Student: A cysteine sits in one strand of this site, next to a histidine. What protein is it in, and what is the binder?

Tutor: The target is the cell shape determination protein CcmA from Candidatus Kuenenbacteria, possibly just one domain of it. The partner is a 64-residue minibinder. All structures and binding outcomes here are computational estimates, not measurements.

Student: So we have this target: MGIFTSQNQDEIKPADAKQAKTFIGPLAVVEANITGKEKVVIAGTFSGILKIDGDLFVLESAQASGEFEAVNILIQGAVQGKILATEKIELSASARVTADIETKLISVQSGAVLNGHCQTNIT

And this starting design: SNKSFDLQLRPISPNLAKLKIRYKGKTYEFLIDLKNGKFFYIDPGKAEEIKLKSINEVLEFVLQ

Predicted complex (target, then binder):
Amino acid sequence: MGIFTSQNQDEIKPADAKQAKTFIGPLAVVEANITGKEKVVIAGTFSGILKIDGDLFVLESAQASGEFEAVNILIQGAVQGKILATEKIELSASARVTADIETKLISVQSGAVLNGHCQTNIT
Amino acid sequence: SNKSFDLQLRPISPNLAKLKIRYKGKTYEFLIDLKNGKFFYIDPGKAEEIKLKSINEVLEFVLQ
């Protein structure tokens, strides 16, 4: 299917350094400490510490363990450990969570599995 | 002010889930009909349907 490589050199993605989103794909296995200010999406296997000033999405395919701190956290997959959301944690119906949780607001959809100690910070 | 509670939500069958909340020394148990979206408060000896529509509303009720 290749035709004209020089002519079809569609490449030039804008540099994503300032607009980068961290995406851990479904086949990835990552053990890391991650900090940042932008959205992180986990679709694969993660273990470690993630602390961001932004939103965290743990997709249905994900298995995440460790410590997670973000502004808003949406969980559709599996999470174990400690979770801190400075604003909101939302567990979708597919979520499977065993964690200590601290957040202002927790929203849990019917179908989710959740086991843990929770604290909500109401001002 | 923080509200601390333990929460266990687990399915007991494809259409039924149990929700247990422990708050301020008291345990609250609910049964959730996942197919029809109905919630039942479990008191020893009976289960009563409640007019709450979501787990979030149950949390608001229990935690006040």

How do they meet?

Tutor: Residues numbered above 100 are always the target's, and every swap is in the binder. The binder's first strand pairs with the target's, backbone to backbone, from Leu114 to Thr120, and its Phe5 rests on that cysteine, Cys118. The binder's helix meets Ser107 and Val108. Each design is compared with the incumbent, the best so far.

Student: What does methionine in place of Ile55 do?

Tutor: It ranks worse. Ile55, in the helix, packs against Val108, but with methionine no reliable complex is predicted. A longer, more flexible side chain may fit that spot poorly.

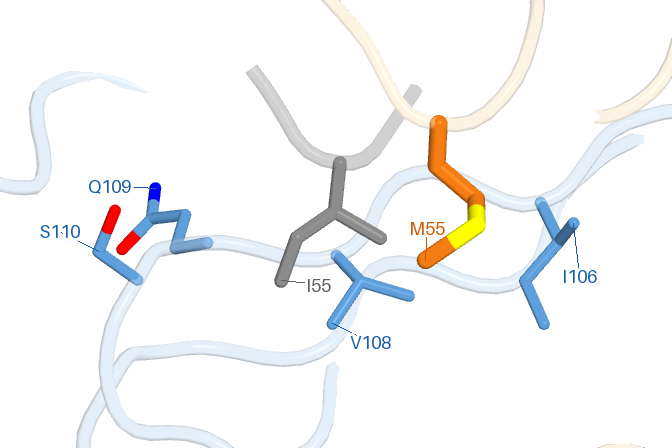
Methionine in place of Ile55 near Val108 and Ser110, with the old side chain gray, the new one orange and target residues blue. Only one of the repeated predictions is pictured each time, with dashes for its possible hydrogen bonds; some don't hold up in repeat predictions, and the text doesn't count them.

Student: And glycine in place of Phe39?

Tutor: The calculation disfavors it, and the binder's placement becomes uncertain. Phe39, in the fourth strand, only grazes Ser110, so its target contacts explain little. Losing the ring and loosening the backbone may undermine the binder's own fold.

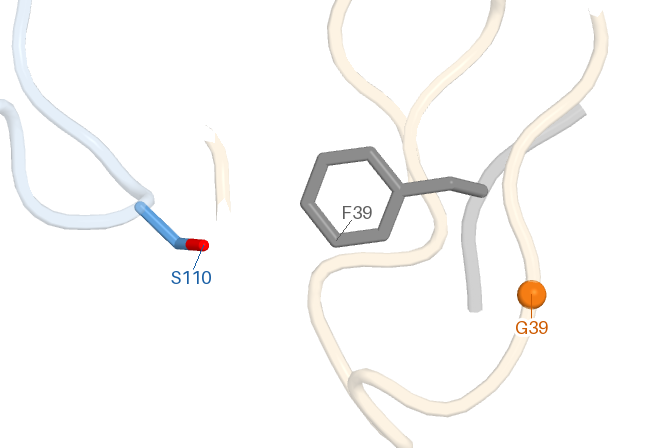
Glycine in place of Phe39, with the target's Ser110.

Student: How about histidine in place of Lys3?

Tutor: The ranking is about the same. Either residue hydrogen-bonds to Thr120 backbone to backbone, which probably leaves the side chain little to decide.

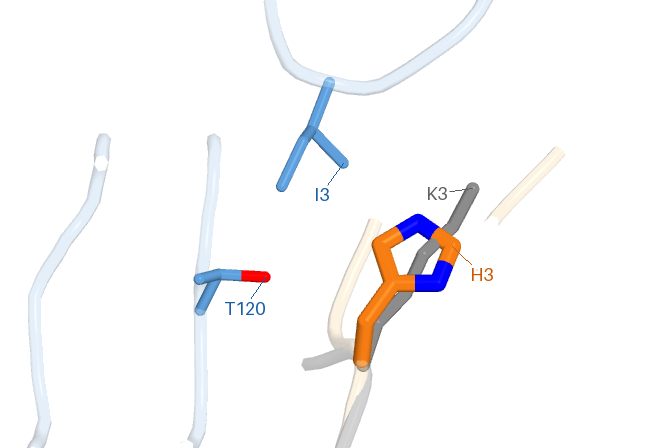
Histidine in place of Lys3 near the target's Ile3 and Thr120, with the old binder overlaid on the new pose.

Student: What about glutamine in place of Ser1?

Tutor: It is computed to be roughly neutral. Ser1 brushes the target from Thr120 to Thr123, while glutamine makes a backbone hydrogen bond to Asn121. A bond at a presumably mobile chain end may be worth little. The starting design remains the incumbent.

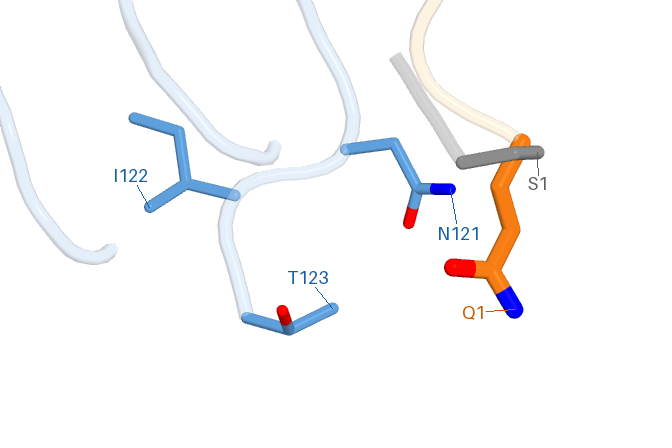
Glutamine in place of Ser1, beside Asn121, Ile122 and Thr123.

Student: Suppose we combine arginine in place of Leu7, leucine in place of Phe39 and phenylalanine in place of Leu59?

Tutor: That design ranks far worse, with no dependable pose. Leu7 packs on Leu114 and pairs with the backbone of Gly116, whereas Phe39 and Leu59 only skim Ser110 and Ile106, respectively. A charge on that hydrophobic contact is a plausible cause, but the swaps cannot be separated.

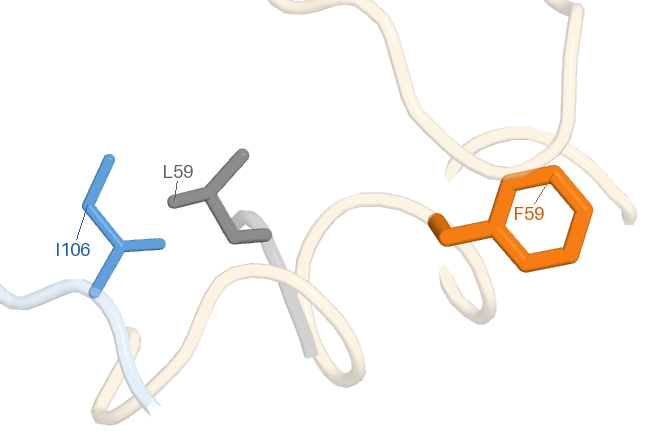
Phenylalanine in place of Leu59 near Ile106, with the variant overlaid on the earlier pose.

Student: What happens with valine in place of Ile55?

Tutor: The calculation strongly favors it, making it the new incumbent. Valine keeps the packing on Val108 and also meets Ser110. Being shorter than isoleucine or methionine, it may let the helix settle more snugly against the target.

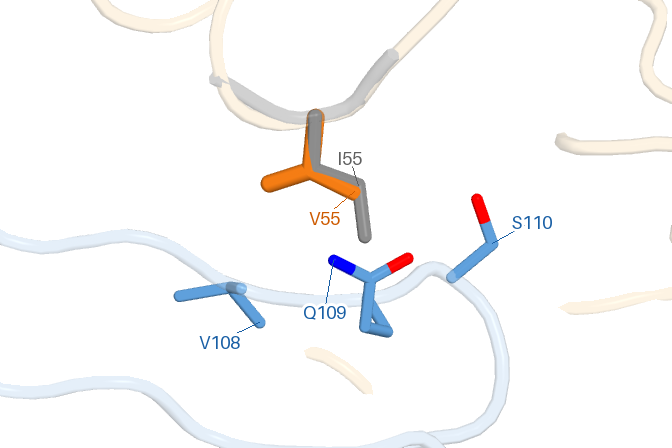
Valine in place of Ile55, facing Val108, Gln109 and Ser110.

Student: And glutamine in place of Phe5?

Tutor: It is computed to be very unfavorable. Phe5 packs on Cys118 and Thr120, while its backbone bonds to His117 and Cys118. Glutamine could offer the same backbone, yet no convincing complex emerges, suggesting that the nonpolar ring matters.

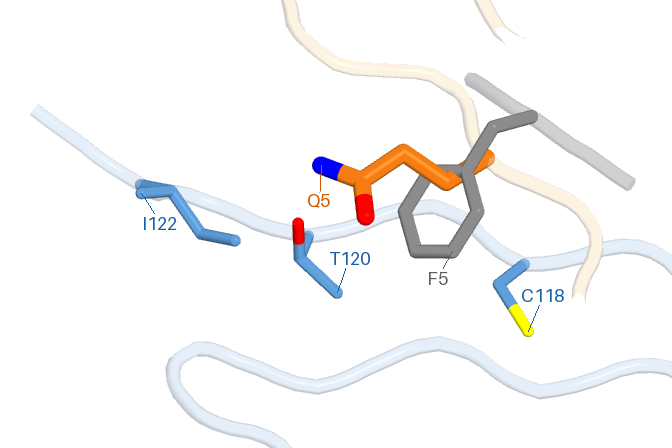
Glutamine in place of Phe5 near Cys118, Thr120 and Ile122, with the variant overlaid on the earlier pose.

Student: How does tyrosine in place of Phe39 fare?

Tutor: It ranks level with the incumbent, which stays. Tyrosine grazes Ser110 just as phenylalanine does, and the binder's Ile32 now packs there too. Set beside glycine, this suggests the ring supports the binder's structure and the hydroxyl adds little.

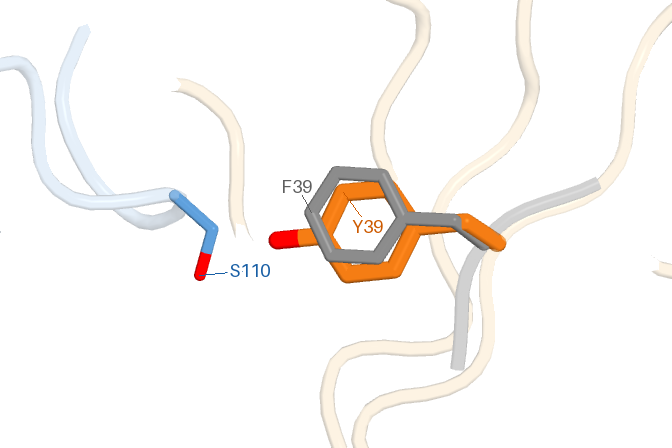
Tyrosine in place of Phe39, with the target's Ser110.

Student: What about tryptophan in place of Phe5, threonine in place of Leu34 and methionine in place of Asn56?

Tutor: Together they are heavily disfavored, and the docking becomes unreliable. In the incumbent, Phe5 covers Cys118, the loop residue Leu34 leans on Ser110, and Asn56 hydrogen-bonds to Ser107 and the backbone of Val108. Tryptophan may be too large, threonine too short, and methionine is ill suited to those bonds. Any of them could be responsible.

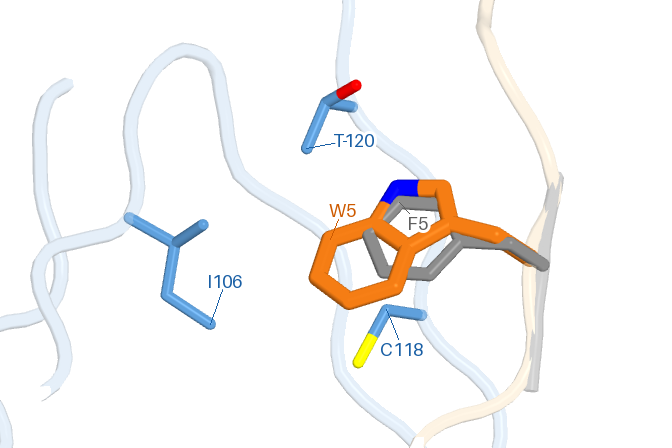
Tryptophan in place of Phe5, near Ile106, Cys118 and Thr120.

Student: And aspartate in place of Ser1?

Tutor: The calculation is largely indifferent, so the swap is not kept. Like serine, aspartate makes only glancing contact around Thr120 to Ile122. This end of the binder seems tolerant even of a negative charge.

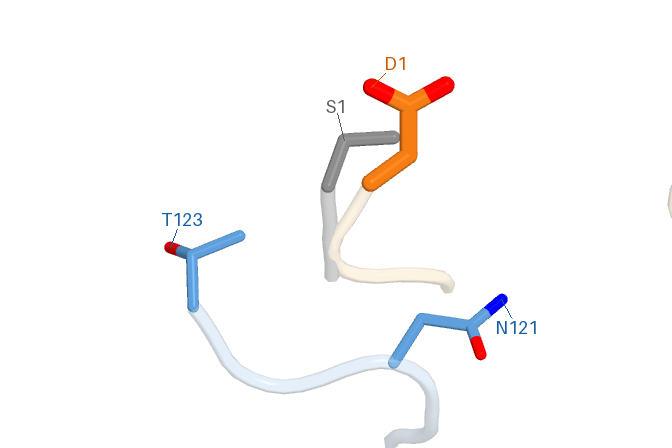
Aspartate in place of Ser1, beside Asn121 and Thr123.

Student: What comes of glutamine in place of Asp6, histidine in place of Leu7 and tyrosine in place of Leu34?

Tutor: The design ranks much worse and has no trustworthy pose. The swaps alter the hydrogen bond from Asp6 to His117, the packing of Leu7 on Leu114 and that of Leu34 on Ser110. A polar ring may suit Leu114 poorly, though nothing isolates it.

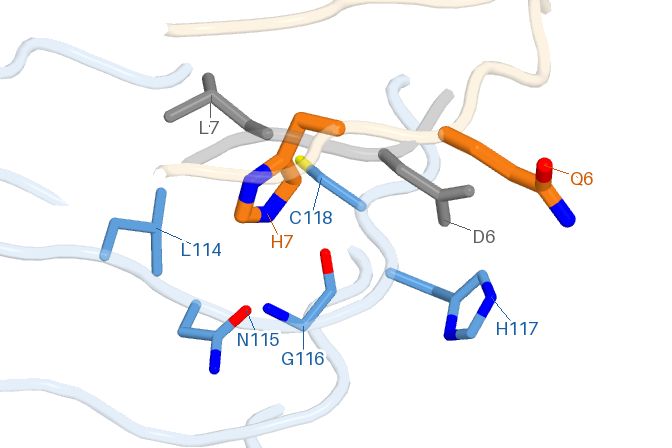
Histidine in place of Leu7 and glutamine in place of Asp6, along Leu114 to Cys118.

Student: How about tyrosine in place of Lys3, tyrosine in place of Leu7 and histidine in place of Val55?

Tutor: That set is computed to be highly unfavorable, leaving the binding mode unresolved. Lys3 bonds through its backbone and tolerates histidine, so I suspect the others more. Rings could crowd the places where Leu7 meets Leu114 and Val55 meets Val108. Still, Leu7 is never swapped alone in these designs.

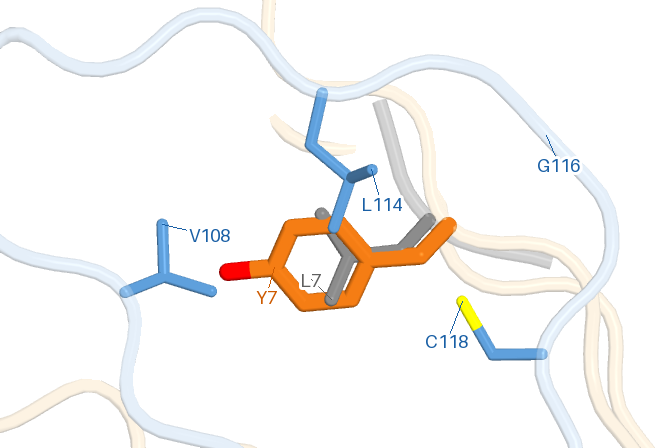
Tyrosine in place of Leu7, among Val108, Leu114, Gly116 and Cys118.

Student: And tyrosine in place of Phe5, glutamate in place of Asp6 and glutamate in place of Leu9?

Tutor: They rank far worse, although the strands still pair. Tyr5 stays on Cys118 and hydrogen-bonds to Thr120 instead of packing on it, but loses the backbone bond to His117. Glu6 bonds to and packs on His117. Glu9 gives up leucine's packing on Ala112, keeps Ser110 and bonds to the backbone of Gly111. Elsewhere, the binder's Asn2, Leu7 and Gln8 gain contacts with Gln119, Cys118 and Asn115, respectively.

Student: Why don't the added bonds help?

Tutor: The contacts do not settle that. Burying polar groups means stripping away their water, and the new bonds may not repay the cost, especially for a charge at position 9.

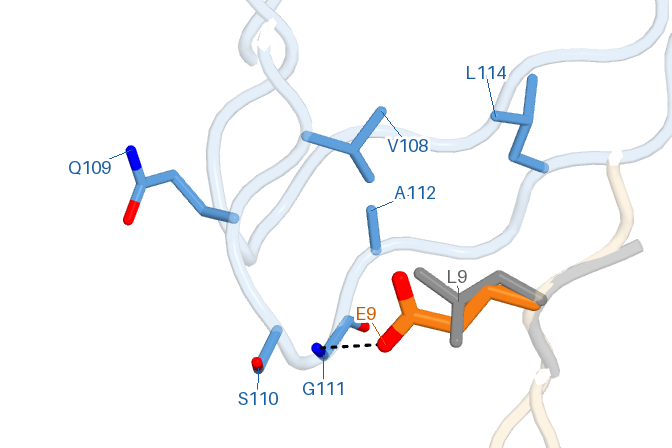
Glutamate in place of Leu9, near Val108 to Ala112 and Leu114.

Student: What does glutamine in place of Ala17 do?

Tutor: It is strongly favored, and joins Val55 in the incumbent. Alanine, in the second strand, scarcely reaches Ser110. Glutamine packs on Gly111 and hydrogen-bonds to the backbone of Gly111 and Ala112. Loops often leave backbone groups available, and the amide appears to reach them without sacrificing a hydrophobic contact. Leu7 also gains packing on Cys118, and Leu34 on Gly111.

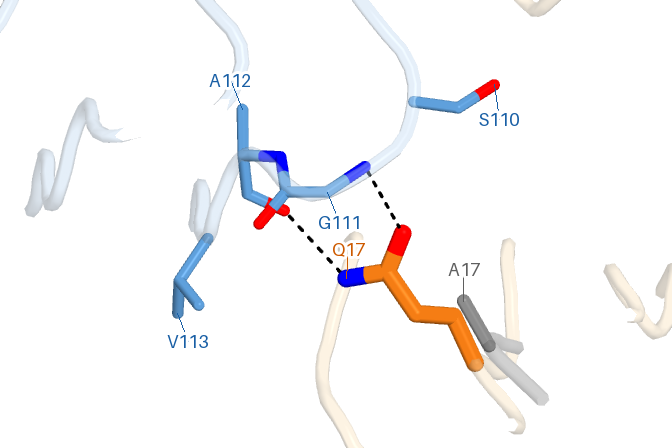
Glutamine in place of Ala17, by Ser110, Gly111, Ala112 and Val113.

Student: Then isoleucine in place of Gln17?

Tutor: The ranking falls sharply, so glutamine stays. Isoleucine still packs on Gly111, and Leu9 gains packing on Leu114, but the hydrogen bonds to the loop vanish. That points to the amide, more than bulk, as glutamine's contribution.

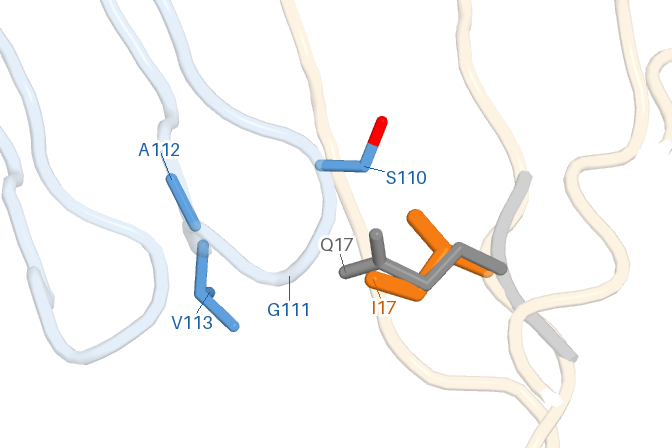
Isoleucine in place of Gln17, by the target's Ser110 to Val113.

Student: What about valine in place of Ile12, valine in place of Ile42 and aspartate in place of Asn56?

Tutor: This design ranks better, and all the swaps are kept. Positions 12 and 42 have no lasting contact with the target before or after. Asp56 retains asparagine's packing on Ser107 and its bonds to Ser107 and the backbone of Val108, while Ser1 loses a backbone bond with Ile122. A carboxylate may accept those hydrogen bonds more strongly, but the contacts do not explain the gain, and no single swap can be credited.

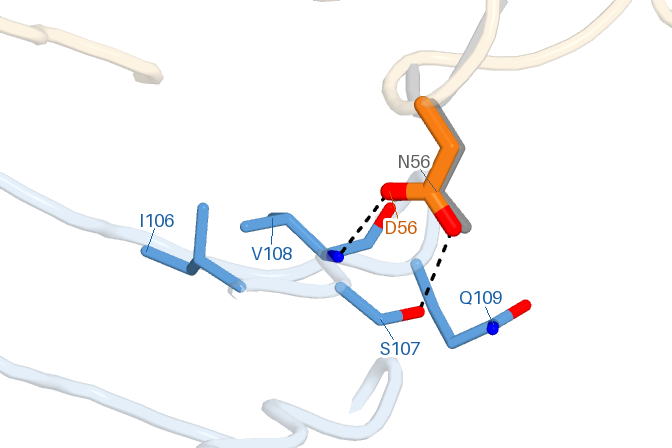
Aspartate in place of Asn56, facing Ile106, Ser107, Val108 and Gln109.

Student: Which design is best overall?

Tutor: That last one, carrying Val12, Gln17, Val42, Val55 and Asp56. It ranks far better than the start, with a confidently predicted interface.

Its sequence is: SNKSFDLQLRPVSPNLQKLKIRYKGKTYEFLIDLKNGKFFYVDPGKAEEIKLKSVDEVLEFVLQ

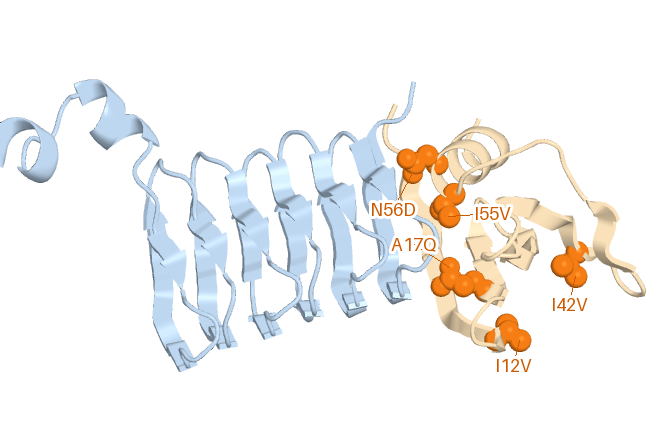
The final complex, with the target pale blue, the binder pale orange and side chains that differ from the start as orange spheres.

Student: So what does this target want from a binder?

Tutor: The predictions favor a strand paired along Leu114 to Thr120, with nonpolar side chains on it: Phe5 over Cys118 and Thr120, Leu7 against Leu114, and Leu9 by Ala112. The evidence for the leucines comes only from combined swaps. Asp6 hydrogen-bonds to His117 throughout the incumbents.

Around the target's loop, they favor an amide at position 17 reaching the backbone of Gly111 and Ala112, with Leu34 packing nearby. The helix does best with a small branched residue at 55 against Val108 and a short hydrogen-bond acceptor at 56 for Ser107. Positions 1 and 3 appear tolerant.

The predictions argue against glycine for the ring at 39, a long side chain at 55, a nonpolar one at 17, and trading the strand's hydrophobic packing for polar or charged groups.